Side-chain substitutions in a minibinder against a YdcH family protein

The starting design is an 88-residue minibinder that rests against a helical surface of its target, a YdcH family protein from a Deltaproteobacteria bacterium. All structures and binding outcomes described here come from computation rather than experiment.

Target sequence: MQAITGSTDTSITQLRDEAHRLRAEHSELKQRLGDLNGRVYLSPAEELEKKNLQKMKLAKKDRIAFLESNYGL

Starting binder sequence: SNEALRVVLPEDVREEAEKVGAKNPELLNIIAFMYAHPEYRSAAIKLLKALADPKKAKKGIEDFAREHGDDDAEERADRLNEALKKQN

Predicted starting complex, target first:
């Protein structure tokens, strides 16, 4: 595997920071969803929140995969 | 080095991928993202084959959602159903 190197430090540094942030955010969303999934009953507002969290978590998971595949991050 | 996202589907489903992608590129894109995740790789192939047959597509998505049962699978199934509905 070849490392990407060069003087494009703003784009690579920004992408690396994004990957670290996304992994942390994904973990937090996964934990919050776990809490909601453990409840016997969710209010209508909590059901909407769960659906929004599911969308956010999947989007972050797929962005992480993109960064790993294309940049080795 | 890669200039764009590359997800290489196995050659033995090339015809199914071409058929699905020609009718509904969004479905193929969803499958490609699934295949990028090792835990979904075999499920992505099974689902691609089902999507290539209009009679099996809806059941294939239902089976995927039931078999995996997690938040990611539920959301992917919703996106697949939505994209399939737009095709018709």
């Amino acid at each position: 595997m070849q490392a990407i190197t060069g003087s494009t430090d703003t784009s690579i540094t920004q992408l690396r920071d994004e990957a670290h942030r996304l992994r942390a955010e994904h973990s937090e969303l996964k934990q919050r969803l776990g809490d909601l999934n453990g409840r016997v009953y969710l209010s209508p507002a909590e059901e909407l929140e769960k659906k929004n969290l599911q969308k956010m978590k999947l989007a972050k998971k797929d962005r992480i995969a993109f960064l790993e595949s294309n940049y080795g991050l | 080095s890669n200039e764009a996202l590359r997800v290489v589907l196995p050659e033995d489903v090339r015809e199914e991928a071409e058929k699905v992608g020609a009718k509904n590129p969004e479905l193929l894109n969803i499958i490609a993202f699934m295949y990028a995740h090792p835990e979904y790789r075999s499920a992505a192939i099974k689902l691609l084959k089902a999507l290539a047959d209009p009679k099996k597509a809806k059941k294939g998505i239902e089976d995927f959602a039931r078999e995996h049962g997690d938040d990611d699978a539920e959301e992917r199934a919703d996106r697949l159903n939505e994209a399939l509905k737009k095709q018709n």

The binder's fifth helix supplies much of the interface. Its Asp71 meets target Leu33, Asn37 and Gln54, while Asp72, Glu75, Arg76 and Arg79 surround target Leu58, the first three forming salt bridges nearby. Binder Phe33, His37 and Glu39 cover the target's Lys61, Asp62 and Ala65 between them, and binder Leu5 rests on target Phe66.

Carrying L5A, the binder is probably no different in predicted affinity from the starting design. The shorter side chain gives up its contact with target Phe66, which apparently contributes little. Leu5 stays.

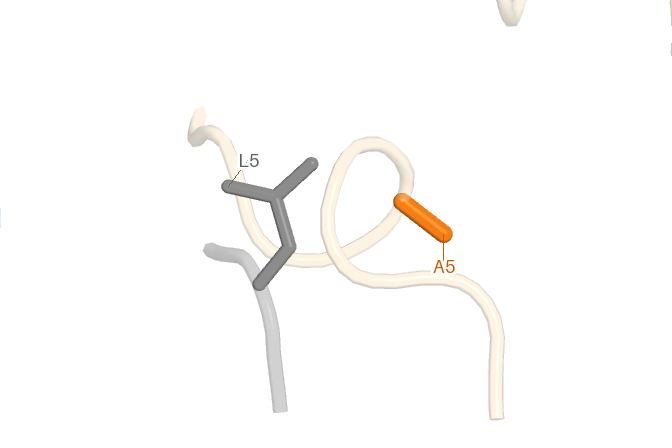
L5A, with the old binder overlaid on the new pose and no target residue near enough to draw; close-ups show old side chains in gray, new ones in orange and target residues in blue. Only one of the repeated predictions is pictured each time, with dashes for its possible hydrogen bonds; the text goes by what most predictions agree on, which may be fewer bonds.

Should R6I be adopted, the target is expected to be held equally tightly. Arg6, in a binder loop, only grazes target Asn70, and isoleucine finds no lasting partner. The starting design remains the best so far.

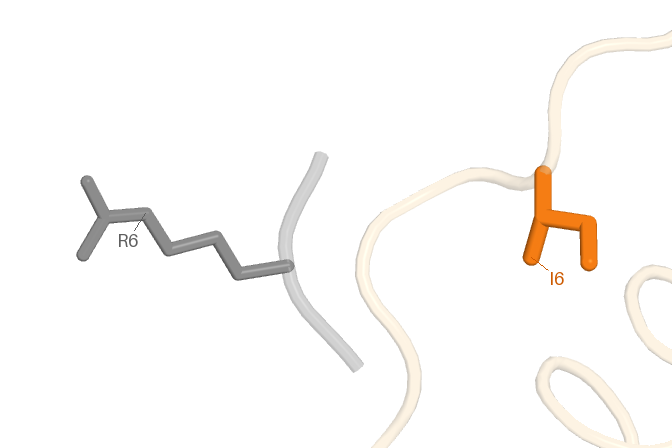
R6I, with the old binder overlaid on the new pose and no target residue within drawing range.

E75N likely makes the binder looser in the model and is discarded. Glu75 lies against target Lys55 and Leu58 and pairs with the lysine's charge. Asparagine is shorter and neutral but still polar, so it may serve neither role; no reliable pose emerges to confirm this.

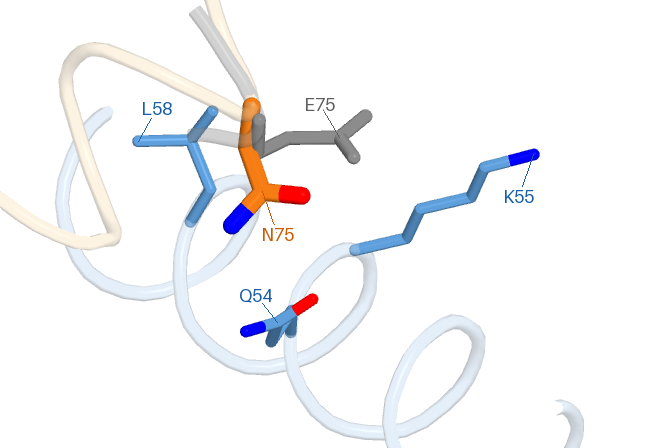
E75N beside target Gln54, Lys55 and Leu58.

Carrying R6I and E75V together, the binder is predicted to be stronger, and both are kept. Ile6 again has no steady contact and was neutral alone, which points to Val75. Valine forfeits the salt bridge but packs against target Gln54, Lys55 and Leu58, suggesting that nonpolar surface matters more here than charge. Elsewhere, binder Ala36 gains contacts with target Ala65 and Ser69, while binder Glu39 loses its salt bridge and Asp71 its links to target Leu33 and Asn37.

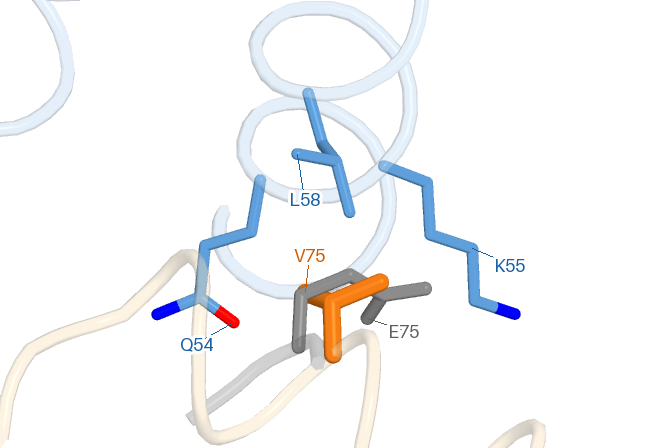
E75V beside target Gln54, Lys55 and Leu58.

Should H37S be adopted, the predicted hold on the target weakens, so His37 stays. From its binder loop, the histidine covers target Lys61 and Ala65 and hydrogen-bonds to Asp62. Serine seems too short to reach them, and the return of binder Glu39's salt bridge does not compensate.

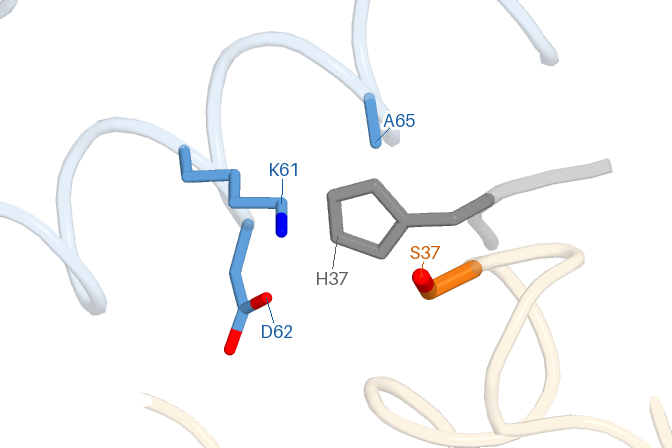
H37S beside target Lys61, Asp62 and Ala65.

D71L makes the modelled binder far looser than the best design so far and is dropped. Leucine still touches target Gln54 but cannot reproduce the aspartate's salt bridge to Lys57, and the pose shifts. This polar site appears poorly suited to a hydrocarbon side chain.

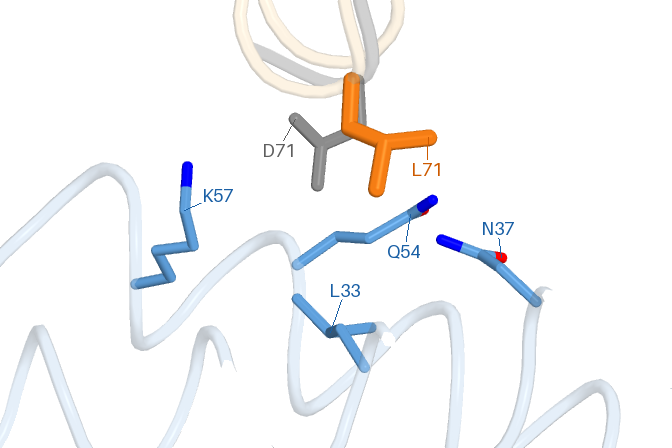
D71L among target Leu33, Asn37, Gln54 and Lys57.

With D71N and R79G, the binder is computed to be weaker, and neither is retained. Asn71 keeps the aspartate's shape without its charge and loses hold of target Gln54 and Lys57. Gly79 removes faint contacts with target Lys55 and Leu58 and may also destabilize the binder's helix, so the cost cannot be assigned to either alone.

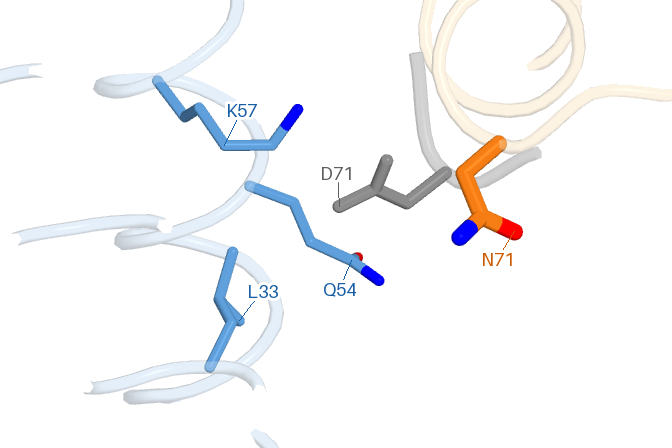
D71N beside target Leu33, Gln54 and Lys57.

Should A36Q be adopted, the target is expected to be held more weakly. Glutamine still meets target Ala65, but the backbone hydrogen bond to Ser69 disappears, as does binder His37's contact with Ala65. A longer side chain may crowd this end of the binder's second helix, and Ala36 stays.

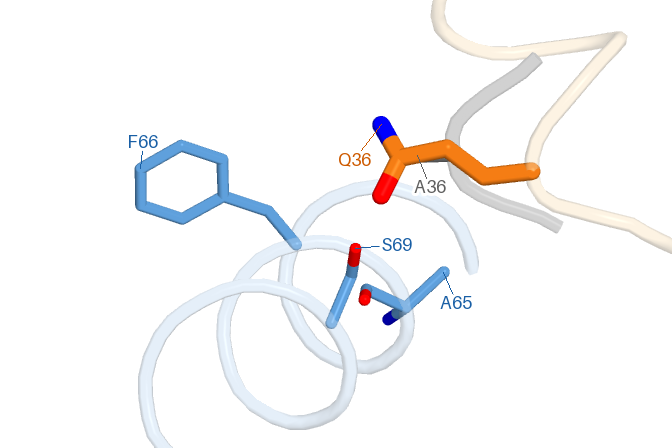
A36Q beside target Ala65, Phe66 and Ser69.

D72Y with R79D gives a far looser binder by prediction, and the pair is rejected. Asp72 bridges target Lys57 and Lys61 and touches Leu58, a role that a bulky, neutral ring is unlikely to fill. Asp79 reverses the charge at a marginal contact. With two changes and no dependable pose, the cause remains uncertain.

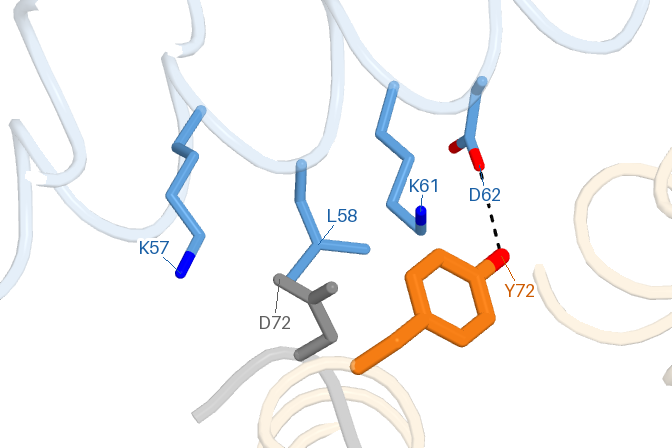
D72Y among target Lys57, Leu58, Lys61 and Asp62.

Carrying A32K, the binder is predicted to be far stronger and becomes the best design so far. Neither residue steadily touches the target, so direct contacts do not explain the gain. The interface does rearrange: binder Glu3 engages target Phe66 and Tyr71, and the backbone of binder Ala4 bonds to target Asn70. Meanwhile, binder Ala36 and His37 relinquish their packing on target Ala65, and Ala36 its bond to Ser69.

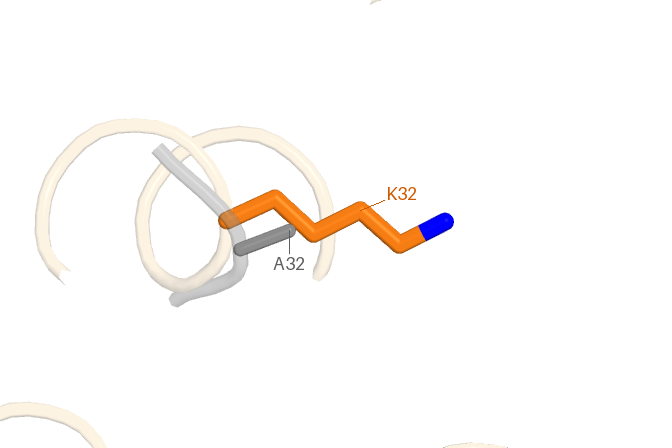
A32K, with the old binder overlaid on the new pose and no target residue close enough to show.

Should D71Q and E74D be adopted, modelled binding becomes far weaker, so both are set aside. Asp71, by now back in contact with target Leu33 and Asn37, gives way to a glutamine that retains only a hydrogen bond to Gln54. The shortened Asp74 loses its own bond to that target residue. Binder Glu3 and Ala4 also lose their hydrogen bonds.

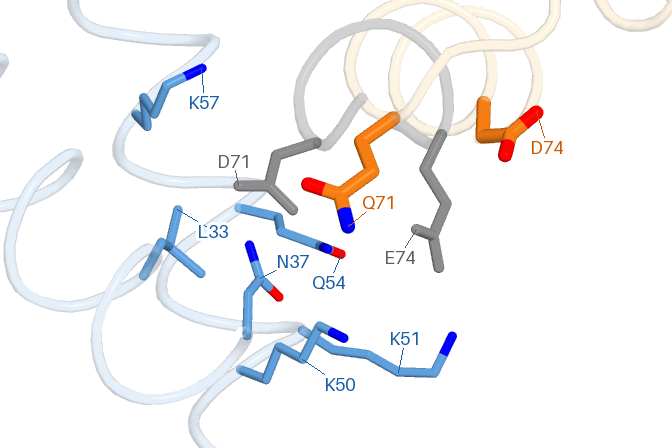
D71Q and E74D with target Asn37, Lys51, Gln54 and Lys57 among the residues shown.

A36F likely makes the binder far looser in the model and is not kept. Where alanine only brushes target Ala65, the ring presses on Ala65 and Phe66, but binder Asp71 loses target Leu33 and binder Glu74 loses target Gln54. As with glutamine, added bulk seems to disturb the fit elsewhere.

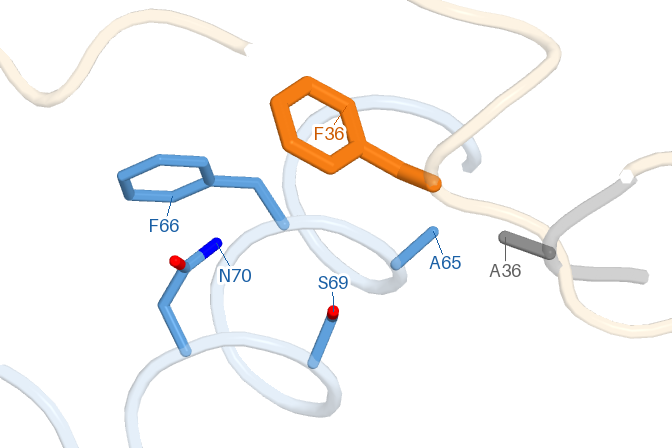
A36F beside target Ala65, Phe66, Ser69 and Asn70.

Carrying F33M and H37Y, the binder is expected to be weaker, and neither goes forward. Met33 preserves packing against target Asp62. Tyr37 keeps the histidine's contact with target Lys61, adds packing on Ala65, and hydrogen-bonds to Asp62 and the Lys61 backbone, while binder Asp71 loses target Leu33. The richer local contacts do not account for the decline.

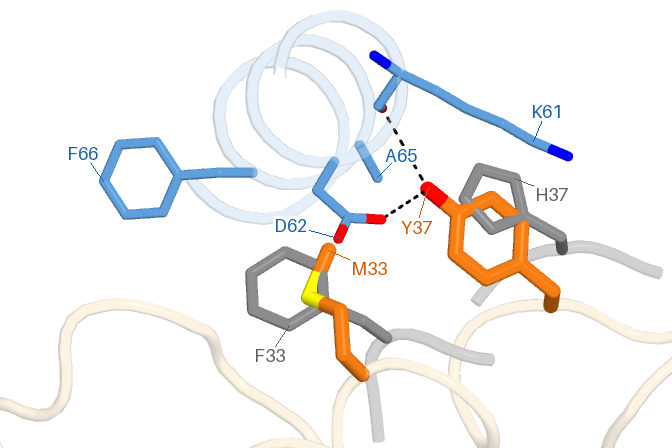
F33M and H37Y beside target Lys61, Asp62, Ala65 and Phe66.

Should R76Y be adopted, the target is predicted to be held more tightly, making this variant the best design so far. Tyrosine retains the packing on target Leu58 and exchanges the salt bridge to Asp62 for a hydrogen bond. Its rigid ring plausibly covers the leucine better while its hydroxyl satisfies the acid. Binder Asp72 and Arg79 also gain packing on target Lys61 and Leu58, respectively.

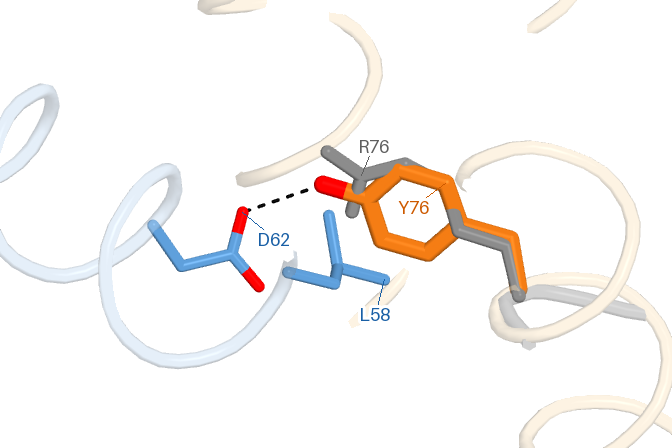
R76Y beside target Leu58 and Asp62.

F33L with E74L yields a far looser computed complex, and both are dropped. Binder Leu33 still meets target Asp62, but Leu74 abandons the glutamate's salt bridge to target Lys51 and hydrogen bond to Gln54. Binder Glu3 also loses its bond to target Tyr71.

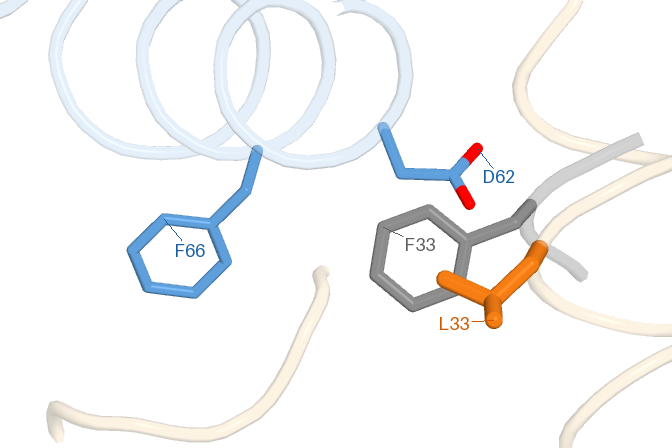
F33L beside target Asp62 and Phe66.

Carrying E74D alone, the binder is probably unchanged in predicted affinity, and Glu74 stays. Aspartate loses the bridge to target Lys51 and only skims Gln54, so those bonds appear dispensable. This suggests that D71Q drove the earlier paired loss, although the background then differed.

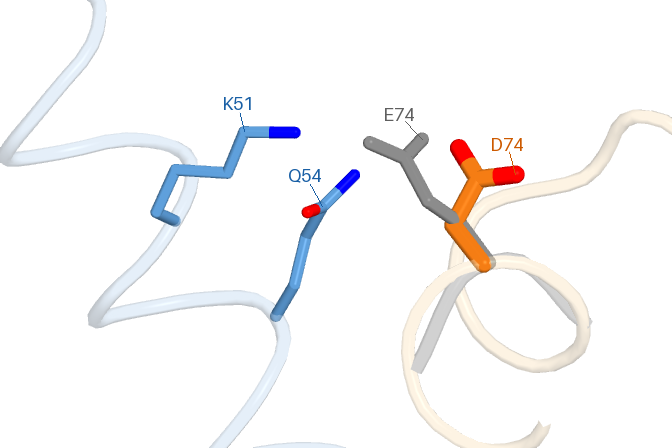
E74D beside target Lys51 and Gln54.

Should R79E be adopted, the modelled hold is about equally tight, and Arg79 is retained. Glutamate gives up a salt bridge to target Asp62 and most of the contact with Leu58. That even charge reversal is tolerated suggests a peripheral position.

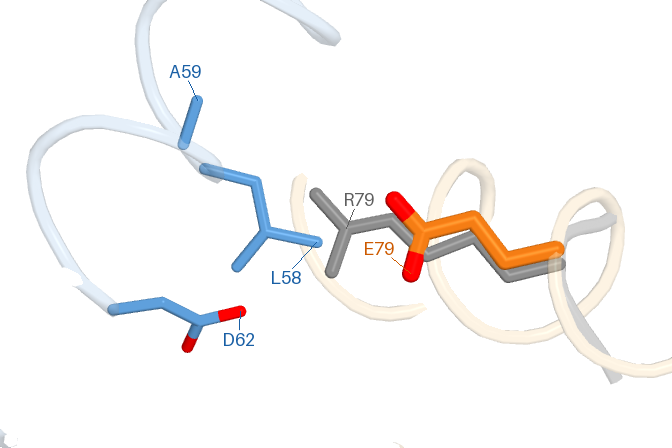
R79E beside target Leu58, Ala59 and Asp62.

F33L alone likely makes the binder looser in the model and is discarded. Contact with target Asp62 survives, but binder Glu3, Ile6 and Arg79 lose interactions with target Tyr71, Asn70 and Leu58, respectively. The phenyl ring may help position the rest of the interface. The loss is smaller than with E74L included, implying that leucine at 74 adds a cost that aspartate does not.

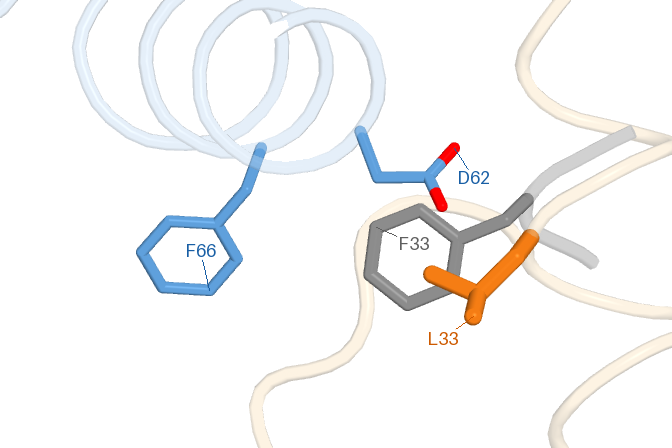
F33L as a single substitution beside target Asp62 and Phe66.

The best design overall carries R6I, A32K, E75V and R76Y. It is predicted to bind far more strongly than the starting design, with a confidently modelled interface.

Final binder sequence: SNEALIVVLPEDVREEAEKVGAKNPELLNIIKFMYAHPEYRSAAIKLLKALADPKKAKKGIEDFAREHGDDDAEVYADRLNEALKKQN

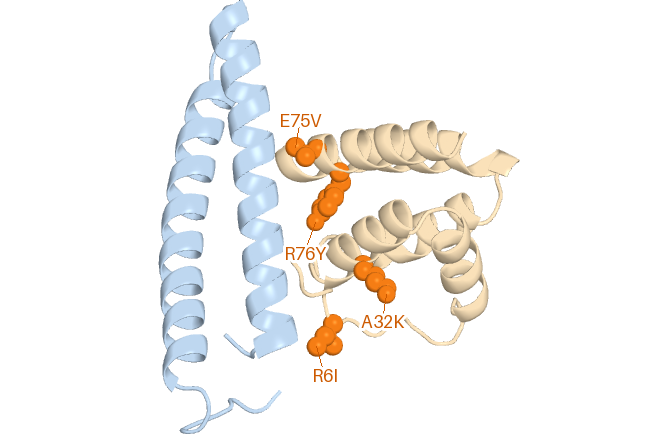
The final complex, with the target in pale blue, the binder in pale orange and side chains that differ from the start as orange spheres.

For this target, the predictions favor a binder that covers Leu58 with nonpolar surface while satisfying the polar residues around it. On the binder, that means a compact hydrophobic valine at 75 and a tyrosine at 76 that also reaches target Asp62. Aspartate is preferred at 71, by target Asn37, Gln54 and Lys57, and at 72, between target Lys57 and Lys61, though the latter was changed only in a pair. Binder Phe33, His37 and a small residue at 36 suit the neighboring patch, and Lys32 helps, apparently indirectly. Binder positions 5, 6 and 79 tolerate some change, and 74 accepts either acid. The predictions argue against bulk at 36, smaller side chains at 33 or 37, asparagine at 75, and removing the negative charge at 71 or, less certainly, at 72 and 74.